The target is a tetratricopeptide repeat protein from Bacillota, or possibly one domain of it. The site is largely helical, and includes a short loop joining two helices.

Target sequence: MMDNKPMKAIANFETCYQIALKNGQYDRAIFVLKQLNELYLDHGLQNKLKKVKELQENFYKMSYANQIIEDIGLKLN

The binder is an antibody Fv, made of a heavy (VH) and a light (VL) variable domain.

Starting design: VH: EVQLVQSGAEVKKPGASVKVSCKASGYTITSHMMHWVRQAPGQGLEWIGGINAGRGVTIYRRKFQGRVTMTADTSTSTVYMELSSLRSEDTAVYYCARLSQEYFDYWGQGTLVTVSS VL: DVQVTQSPSSLSASVGDRVTITCRSSQSLSDIFSSNDLSWYLHKPGKAPQLLIYEASKRASGVPDRFSGSGSGTDFTLTISSLQPEDFATYYCMQSAELPFTFGQGTKVEIK

Folding the sequences together gives this model.
């Protein structure tokens, strides 16, 4: 009974991620990736775990680049 | 090298239980999930479930839920699958298989379980 | 559950023949990372299954280059470019995009 919920949870969160990306909801996409990280870890999905960590790093890099652009804009004003 | 060595063939009566072992060498069993797959005579391969010994997680295919239990003993590097309330349709060769990167890279030699009256 | 269906169920072929086996999934096997979670296995009676192809198209270590995999989404193909005597076996595809993992019903390749 309890074991079936993780199977559906992975598929549901992957769908949520795709929808969030399609709608430009990047904060939601990042949240869903955190949930997927734990599910992949629990189910031994090592390749997916490596790939989700790479995606998280890419989002972090985007956020850092945006902060630098804002800082440059403030100084030029 | 990775090797998976399973326990020997079993003959059981309907209603009994069977516990098949899978001893792993060449890697640490907490680093990968171990899954179980069976093949009944004249049939294809059927996934039963898996155990993540490192995280304490088990996943069972719905048709086996309530009849199957998977456990691991890290001190002996051995994974077990116990199937209860055996029926004649449970007659099959049972394989353990290591999950790596979403595919089964190493398999045990198989354990024939025969359920007959 | 995701269903995977192989075609044909069996075939007869001669050594040297090109053999093609297809696997079709009831839903896309592409994950959110654009990888296809489909693998191919060879199985001979009395022996353990052997991994041939993973991620639809990648050859496992030690598998001869006459074995190749292709396809994406829902349609996948295993090709044996020049059949050898040791290739007479039953072949299975497996999807691992969703739990429960499911296998095709198998394709038996027999000597003509």
């Amino acid at each position: 009974m309890m074991d079936n919920k993780p199977m559906k949870a992975i598929a549901n969160f992957e769908t949520c991620y795709q929808i969030a990306l399609k709608n430009g909801q990047y904060d939601r996409a990042i949240f869903v990736l955190k949930q997927l990280n734990e599910l992949y870890l629990d189910h031994g999905l090592q390749n997916k775990l490596k790939k989700v960590k790479e995606l998280q790093e890419n989002f972090y890099k985007m956020s850092y680049a945006n902060q630098i652009i804002e800082d440059i804009g403030l100084k030029l004003n | 090298e990775v090797q998976l060595v399973q326990s020997g063939a079993e003959v059981k009566k309907p209603g009994a239980s069977v516990k098949v072992s899978c001893k792993a060498s060449g890697y640490t069993i907490t680093s990968h999930m171990m899954h179980w797959v069976r093949q009944a005579p004249g049939q294809g391969l059927e996934w039963i479930g898996g155990i993540n010994a490192g995280r304490g997680v088990t996943i069972y295919r719905r048709k086996f839920q309530g009849r199957v239990t998977m456990t691991a003993d890290t001190s002996t590097s051995t994974v077990y699958m116990e199937l209860s309330s055996l029926r004649s349709e449970d007659t099959a060769v049972y394989y353990c298989a290591r999950l790596s990167q979403e595919y089964f890279d190493y398999w045990g030699q198989g354990t024939l379980v025969t359920v007959s009256s | 559950d995701v269903q995977v269906t192989q075609s044909p169920s069996s075939l007869s072929a001669s050594v040297g023949d090109r053999v093609t086996i297809t696997c079709r999934s009831s839903q896309s096997l592409s994950d959110i990372f654009s990888s296809n979670d489909l693998s191919w296995y060879l199985h001979k009676p009395g022996k353990a299954p052997q991994l041939l192809i993973y991620e639809a198209s990648k050859r496992a270590s030690g598998v001869p280059d006459r074995f190749s995999g292709s396809g994406s989404g829902t349609d996948f193909t295993l090709t044996i470019s020049s059949l050898q005597p040791e290739d007479f076996a039953t072949y299975y595809c497996m999807q691992s995009a969703e739990l429960p993992f499911t296998f095709g019903q198998g394709t038996k390749v027999e000597i003509k």

All structures and binding effects here come from computation, and none has been measured. Numbering runs sequentially along each chain, without an antibody scheme. In the starting model, VH covers target L41 to K48, including the loop at G44 and L45, while VL reaches the helical surfaces around target M7, Y17 and K51. Each round is compared with the baseline, the best design so far.

Round 1 makes VH E102Q in CDR-H3. The glutamate rests against target L45, N47 and K48 and hydrogen-bonds to the backbone of the last two. Is this a gain, a loss or neutral for binding?

Prediction: A loss, so the starting design remains the baseline. The variant cannot be placed reliably on the target. Glutamine keeps the shape but drops the charge, which may matter in these surroundings, close to target K48.

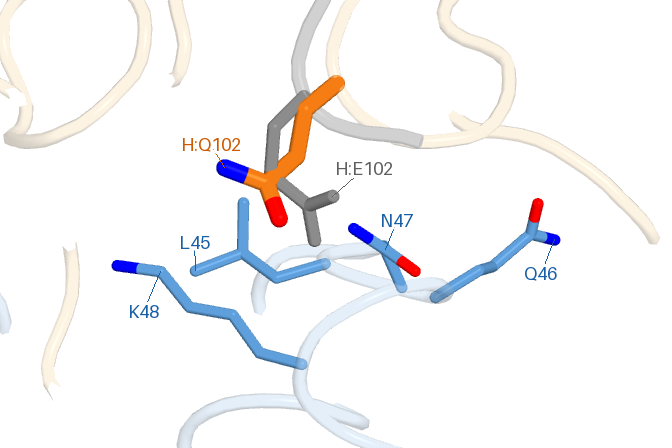
VH E102Q beside target L45, Q46, N47 and K48, with the old side chain gray, the new one orange and target residues blue. Dashes in these pictures mark polar contacts in a single prediction; the text counts only contacts that most of the models share.

Round 2 makes VH N52Y in CDR-H2, where asparagine hydrogen-bonds to the backbone of target L41 and D42. Would ordering this variant give you a better binder?

Prediction: No, a worse one, and asparagine stays. The new contacts are uncertain. A small amide suits exposed backbone near a helix end, and tyrosine is probably too long to make the same bonds.

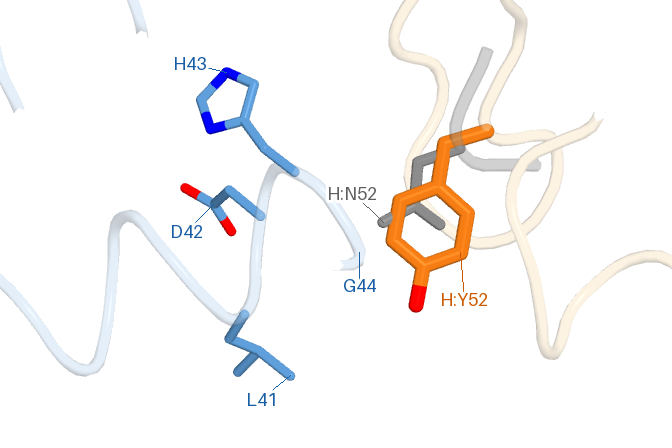
VH N52Y with target L41, D42, H43 and G44.

Round 3 pairs VH H32S in CDR-H1 with VL E98W in CDR-L3. The histidine only grazes target Q46, and the glutamate lies against target A11. Would you call the result a stronger or a weaker binder?

Prediction: Much weaker, and neither substitution is kept. No dependable structure emerges. Serine might leave its loop less supported, or tryptophan might crowd the target helix, but their effects cannot be separated.

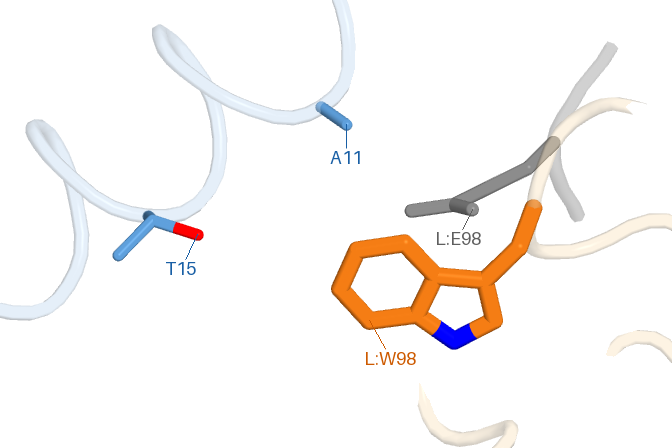
VL E98W with target A11 and T15.

Round 4 makes VH R55K in CDR-H2. The arginine forms salt bridges with target E38 and D42 and leans on L41 and D42. Relative to the baseline, is the variant tighter or looser?

Prediction: Far looser, so arginine stays. The variant's position is unresolved. Lysine is also positive, which suggests that charge alone does not account for what arginine offers this acidic patch.

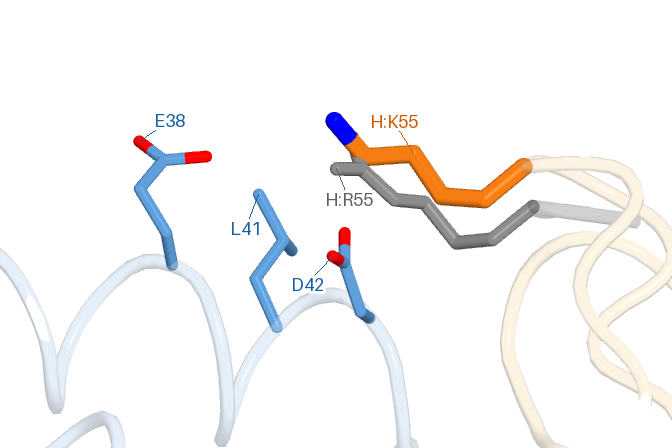
VH R55K with target E38, L41 and D42.

Round 5 combines VH E102D with VL L99F in CDR-L3. The glutamate bonds to the backbone of target N47 and K48, while the leucine touches target M7 and H43. Does the pair strengthen the binder's hold?

Prediction: No, binding weakens, and both are dropped. There is no trustworthy model of the contacts. Aspartate, one carbon shorter, may fall short of the backbone, though phenylalanine could also contribute to the loss.

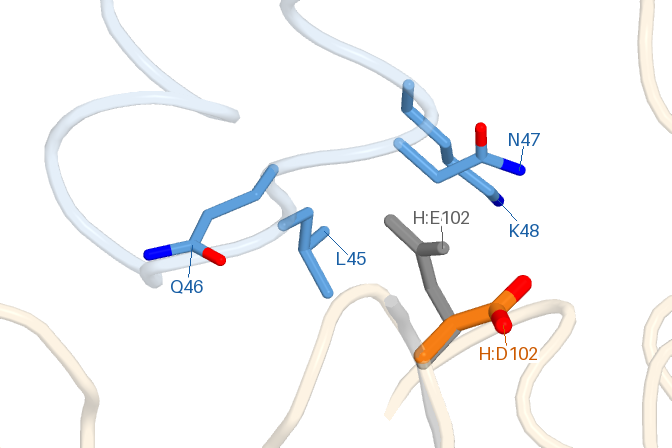
VH E102D with target L45, Q46, N47 and K48.

Round 6 makes VH R55N, replacing the arginine that pairs with target E38 and D42. Should it be labelled a gain, a loss or neutral?

Prediction: A large loss, and the baseline stands. The complex cannot be modelled with confidence. Short, neutral asparagine plausibly gives up arginine's contacts without supplying anything in return.

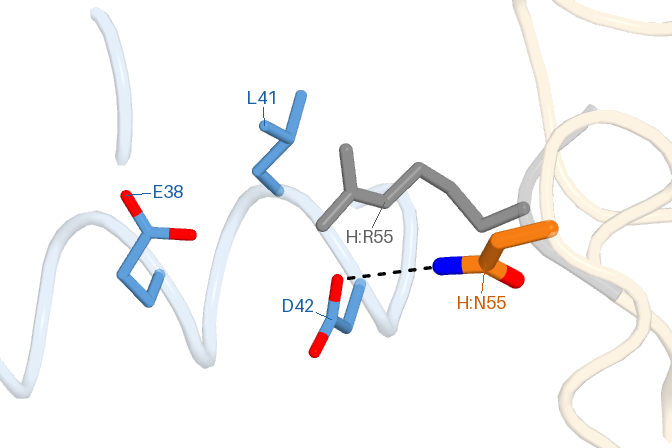
VH R55N with target E38, L41 and D42.

Round 7 joins VH T58K in CDR-H2 to VL L99W. The threonine has no consistent target contact, and the leucine sits against target M7 and H43. Would ordering this pair get you a better binder?

Prediction: No, an equivalent one, and it is not carried forward. Lysine makes no regular contact either, tryptophan meets the same partners as leucine, and VH I59 loses touch with target H43. VL position 99 seems to have room for a large ring.

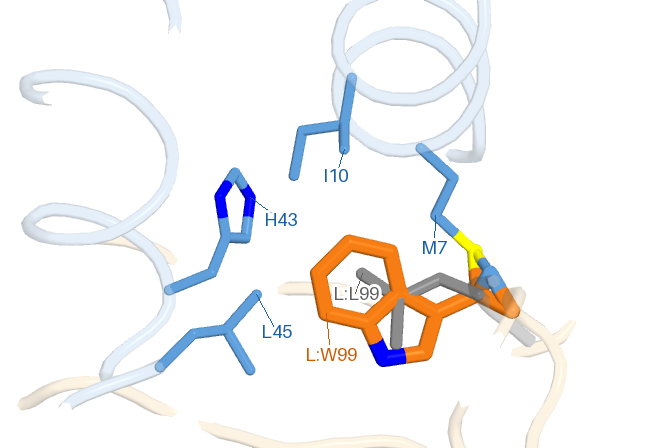
VL L99W with target M7, I10, H43 and L45.

Round 8 makes VH L99S. This leucine, in CDR-H3, only brushes target H43, G44 and L45. Is the resulting binder stronger or weaker?

Prediction: Much weaker, so leucine is retained. No reliable pose is found, and such light contacts hardly explain the size of the effect. Leucine may brace the binding loops in a way that small, polar serine cannot.

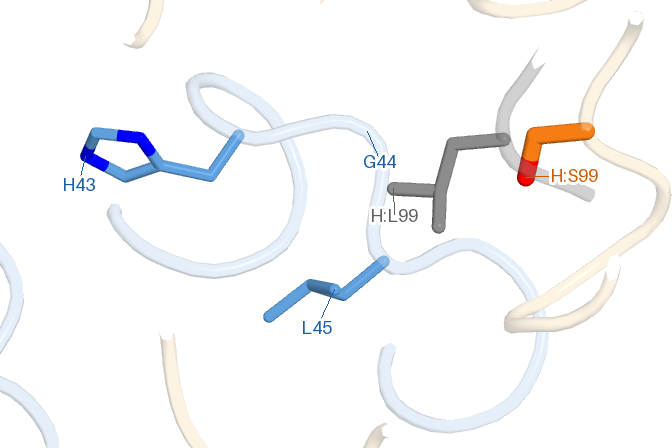
VH L99S with target H43, G44 and L45.

Round 9 combines VH N52D with VL D37S in CDR-L1. The asparagine bonds to the backbone of target L41 and D42, and the VL aspartate forms a salt bridge with target K48. Does this variant bind more tightly or more loosely than the baseline?

Prediction: Far more loosely, and both are discarded. Its placement is uncertain. Aspartate at VH 52 lacks the amide's hydrogen-bond donor and brings negative charge near target D42, while serine cannot form a salt bridge. Either could be responsible.

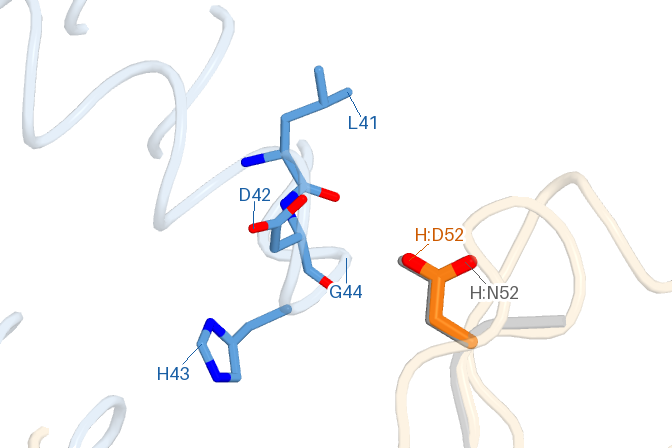
VH N52D laid onto the earlier design's pose, with target L41, D42, H43 and G44.

Round 10 makes VH Y103D, at a CDR-H3 tyrosine with no persistent target contact. Does it strengthen the hold on the target?

Prediction: No, binding gets weaker, and tyrosine stays. Contacts offer no explanation, and the variant has no convincing pose. The ring may help to shape the loop from within the antibody.

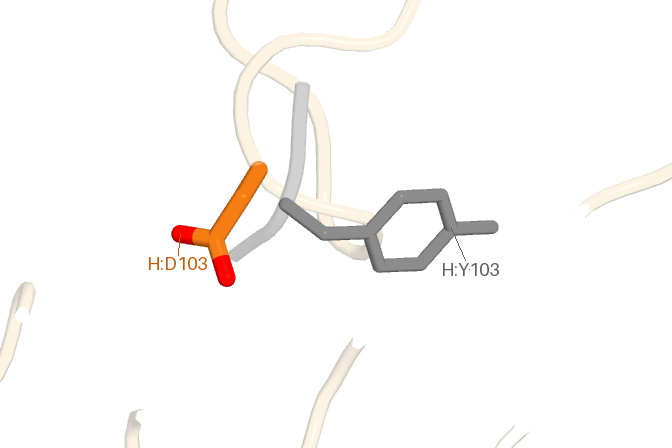
VH Y103D, with no target residue near enough to draw.

Round 11 makes VH E102W, at the glutamate tucked against target L45, N47 and K48. Is that a gain, a loss or neutral?

Prediction: A large loss, leaving the baseline unchanged. The new arrangement is unclear, but a bulky indole probably fits poorly where a slender polar side chain reaches the target backbone.

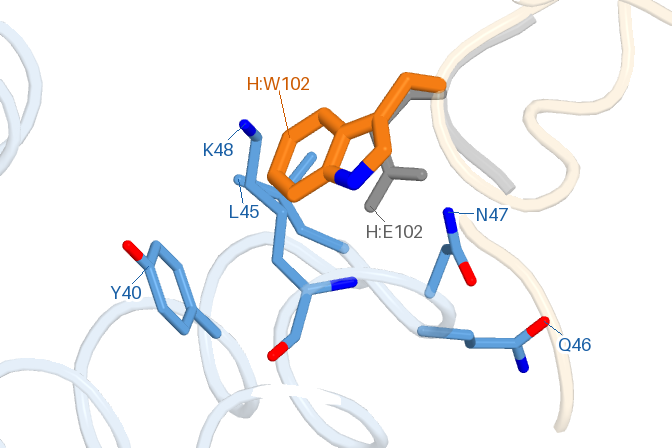
VH E102W laid onto the earlier design's pose, with target Y40, L45, Q46, N47 and K48.

Round 12 makes VH S31E in CDR-H1. The serine hydrogen-bonds through its backbone to target Q46. Would ordering it improve on the binder you have?

Prediction: No, it is about equivalent, and serine stays. Glutamate keeps the same bond, presumably because a main-chain contact depends little on the side chain.

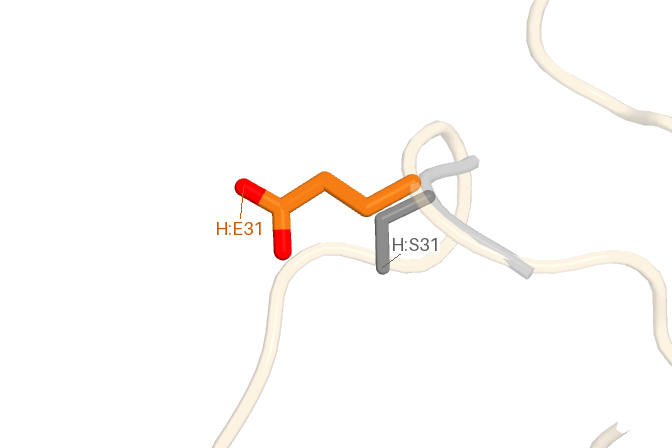
VH S31E, with no target residue near enough to draw.

Round 13 makes VL E98K and VL L99Y, neighbours in CDR-L3. The glutamate touches target A11, and the leucine touches target M7 and H43. Would you expect a stronger or a weaker binder?

Prediction: Stronger, and the pair enters the baseline. Lysine has no stable target contact in this model. Tyrosine keeps leucine's packing and adds a hydrogen bond to target H43. A ring with a polar tip plausibly suits this partly hydrophobic, partly polar patch, but the charge reversal may also help, and neither is tested alone.

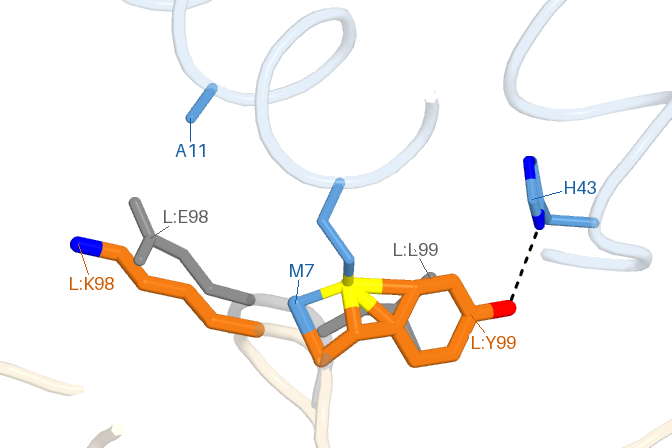
VL L99Y and VL E98K with target M7, A11 and H43.

Round 14 makes VH E102Q on the updated baseline. Here the glutamate lies against target L45, N47 and K48 and bonds to the backbone of Q46, N47 and K48. Is the variant a tighter or a looser binder?

Prediction: Far tighter, and it becomes the baseline. Glutamine keeps the backbone bonds and the packing against target L45 and N47, though not K48. VH Q65 now touches target D3, VH L99 settles against G44, and VH Q101 trades packing with N47 for a backbone hydrogen bond to Q46. The bond from VH S31 to target Q46 and the salt bridge from VL D31 to target K48 disappear.

The same substitution is unfavorable in round 1, so its effect depends on the CDR-L3 pair. Perhaps that pair seats the binder so that a neutral amide serves the backbone better than a charge does.

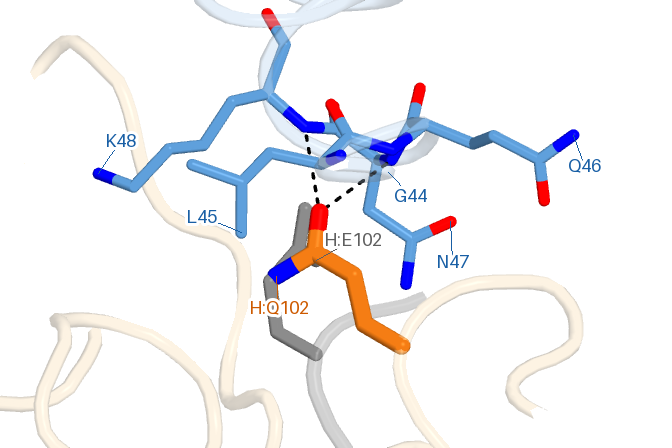
VH E102Q with target G44, L45, Q46, N47 and K48.

Round 15 makes VL S35D in CDR-L1, where the serine now only skims target K51. Does this firm up the binder's grip?

Prediction: No, binding becomes much weaker, and serine stays. Aspartate gains a salt bridge with target K51 and a hydrogen bond to N47, but the binder shifts. Although some other contacts form, VH L99 leaves target G44, VH Q101 loses its backbone bond to N47, and VH Q102 loses its bond to Q46. The new attraction seems to come at the expense of the CDR-H3 fit.

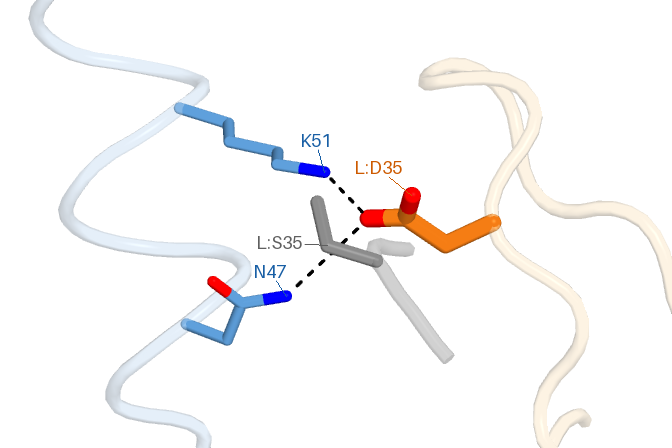
VL S35D with target N47 and K51.

Round 16 combines VH R55I with VH Q101A in CDR-H3. The arginine pairs with target E38 and D42, and the glutamine's backbone bonds to target Q46 and N47. Is the combination a gain, a loss or neutral?

Prediction: Neutral, and it is not adopted. Isoleucine rests against target D42 without salt bridges, and alanine just reaches G44, Q46 and N47. The bridges therefore appear dispensable here, despite the results with lysine and asparagine. Isoleucine's packing, the accompanying alanine or the altered baseline might compensate.

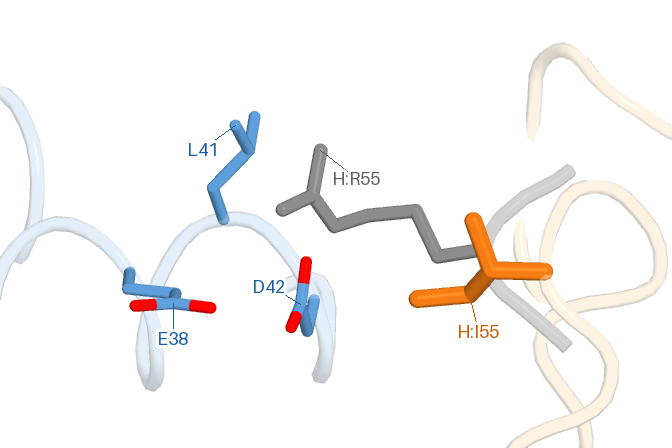
VH R55I with target E38, L41 and D42.

Round 17 makes VL F101Y in CDR-L3, where phenylalanine presses against target L45. Would you call this binder stronger or weaker?

Prediction: Much weaker, so phenylalanine stays. Tyrosine scarcely reaches target L45. A few contacts appear elsewhere, but CDR-H3 loses the same ones to target G44, Q46 and N47 as in round 15. The added hydroxyl is probably hard to accommodate in this hydrophobic spot.

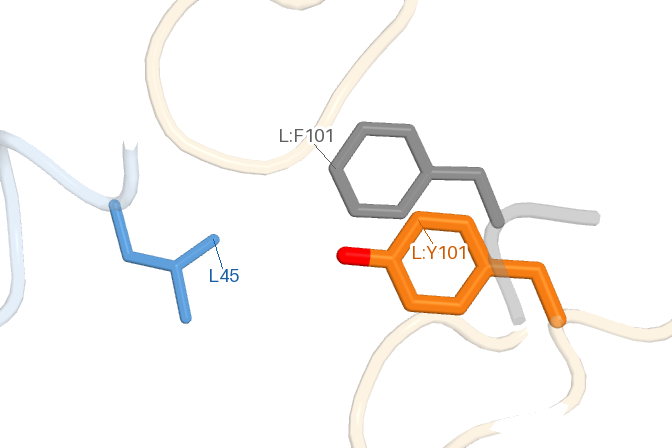
VL F101Y with target L45.

The best design overall comes from round 14 and carries VL E98K, VL L99Y and VH E102Q. It is predicted to bind far better than the start, with moderate confidence in the modelled interface. In the final model, VL K98 forms a salt bridge with target E14, a contact not evident when it is first introduced.

Final design: VH: EVQLVQSGAEVKKPGASVKVSCKASGYTITSHMMHWVRQAPGQGLEWIGGINAGRGVTIYRRKFQGRVTMTADTSTSTVYMELSSLRSEDTAVYYCARLSQQYFDYWGQGTLVTVSS VL: DVQVTQSPSSLSASVGDRVTITCRSSQSLSDIFSSNDLSWYLHKPGKAPQLLIYEASKRASGVPDRFSGSGSGTDFTLTISSLQPEDFATYYCMQSAKYPFTFGQGTKVEIK

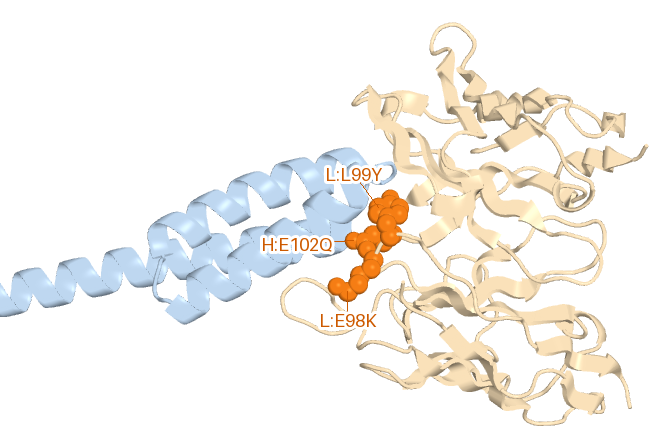
The whole final complex, with the target pale blue, the binder pale orange and side chains that differ from the start as orange spheres.

The predictions favor a binder that hydrogen-bonds to the target backbone on both sides of the G44 and L45 loop. Amides suit this job: VH N52 for target L41 and D42, and VH Q102 for target Q46 to K48, the latter favored only alongside VL K98 and Y99. They also favor hydrophobic cover around the loop, with leucine at VH 99, phenylalanine at VL 101 and the VL Y99 ring against target M7, H43 and L45. At VH 55, facing target E38 and D42, arginine is preferred to lysine or asparagine, although isoleucine is tolerated in one combination.

The models argue against bulky rings at VH 52 and 102, and against added polarity at VH 99, VH 103 or VL 101, even where direct contact is slight or absent. They also disfavor aspartate at VL 35, whose salt bridge at the edge of the site comes with lost contacts at the central loop.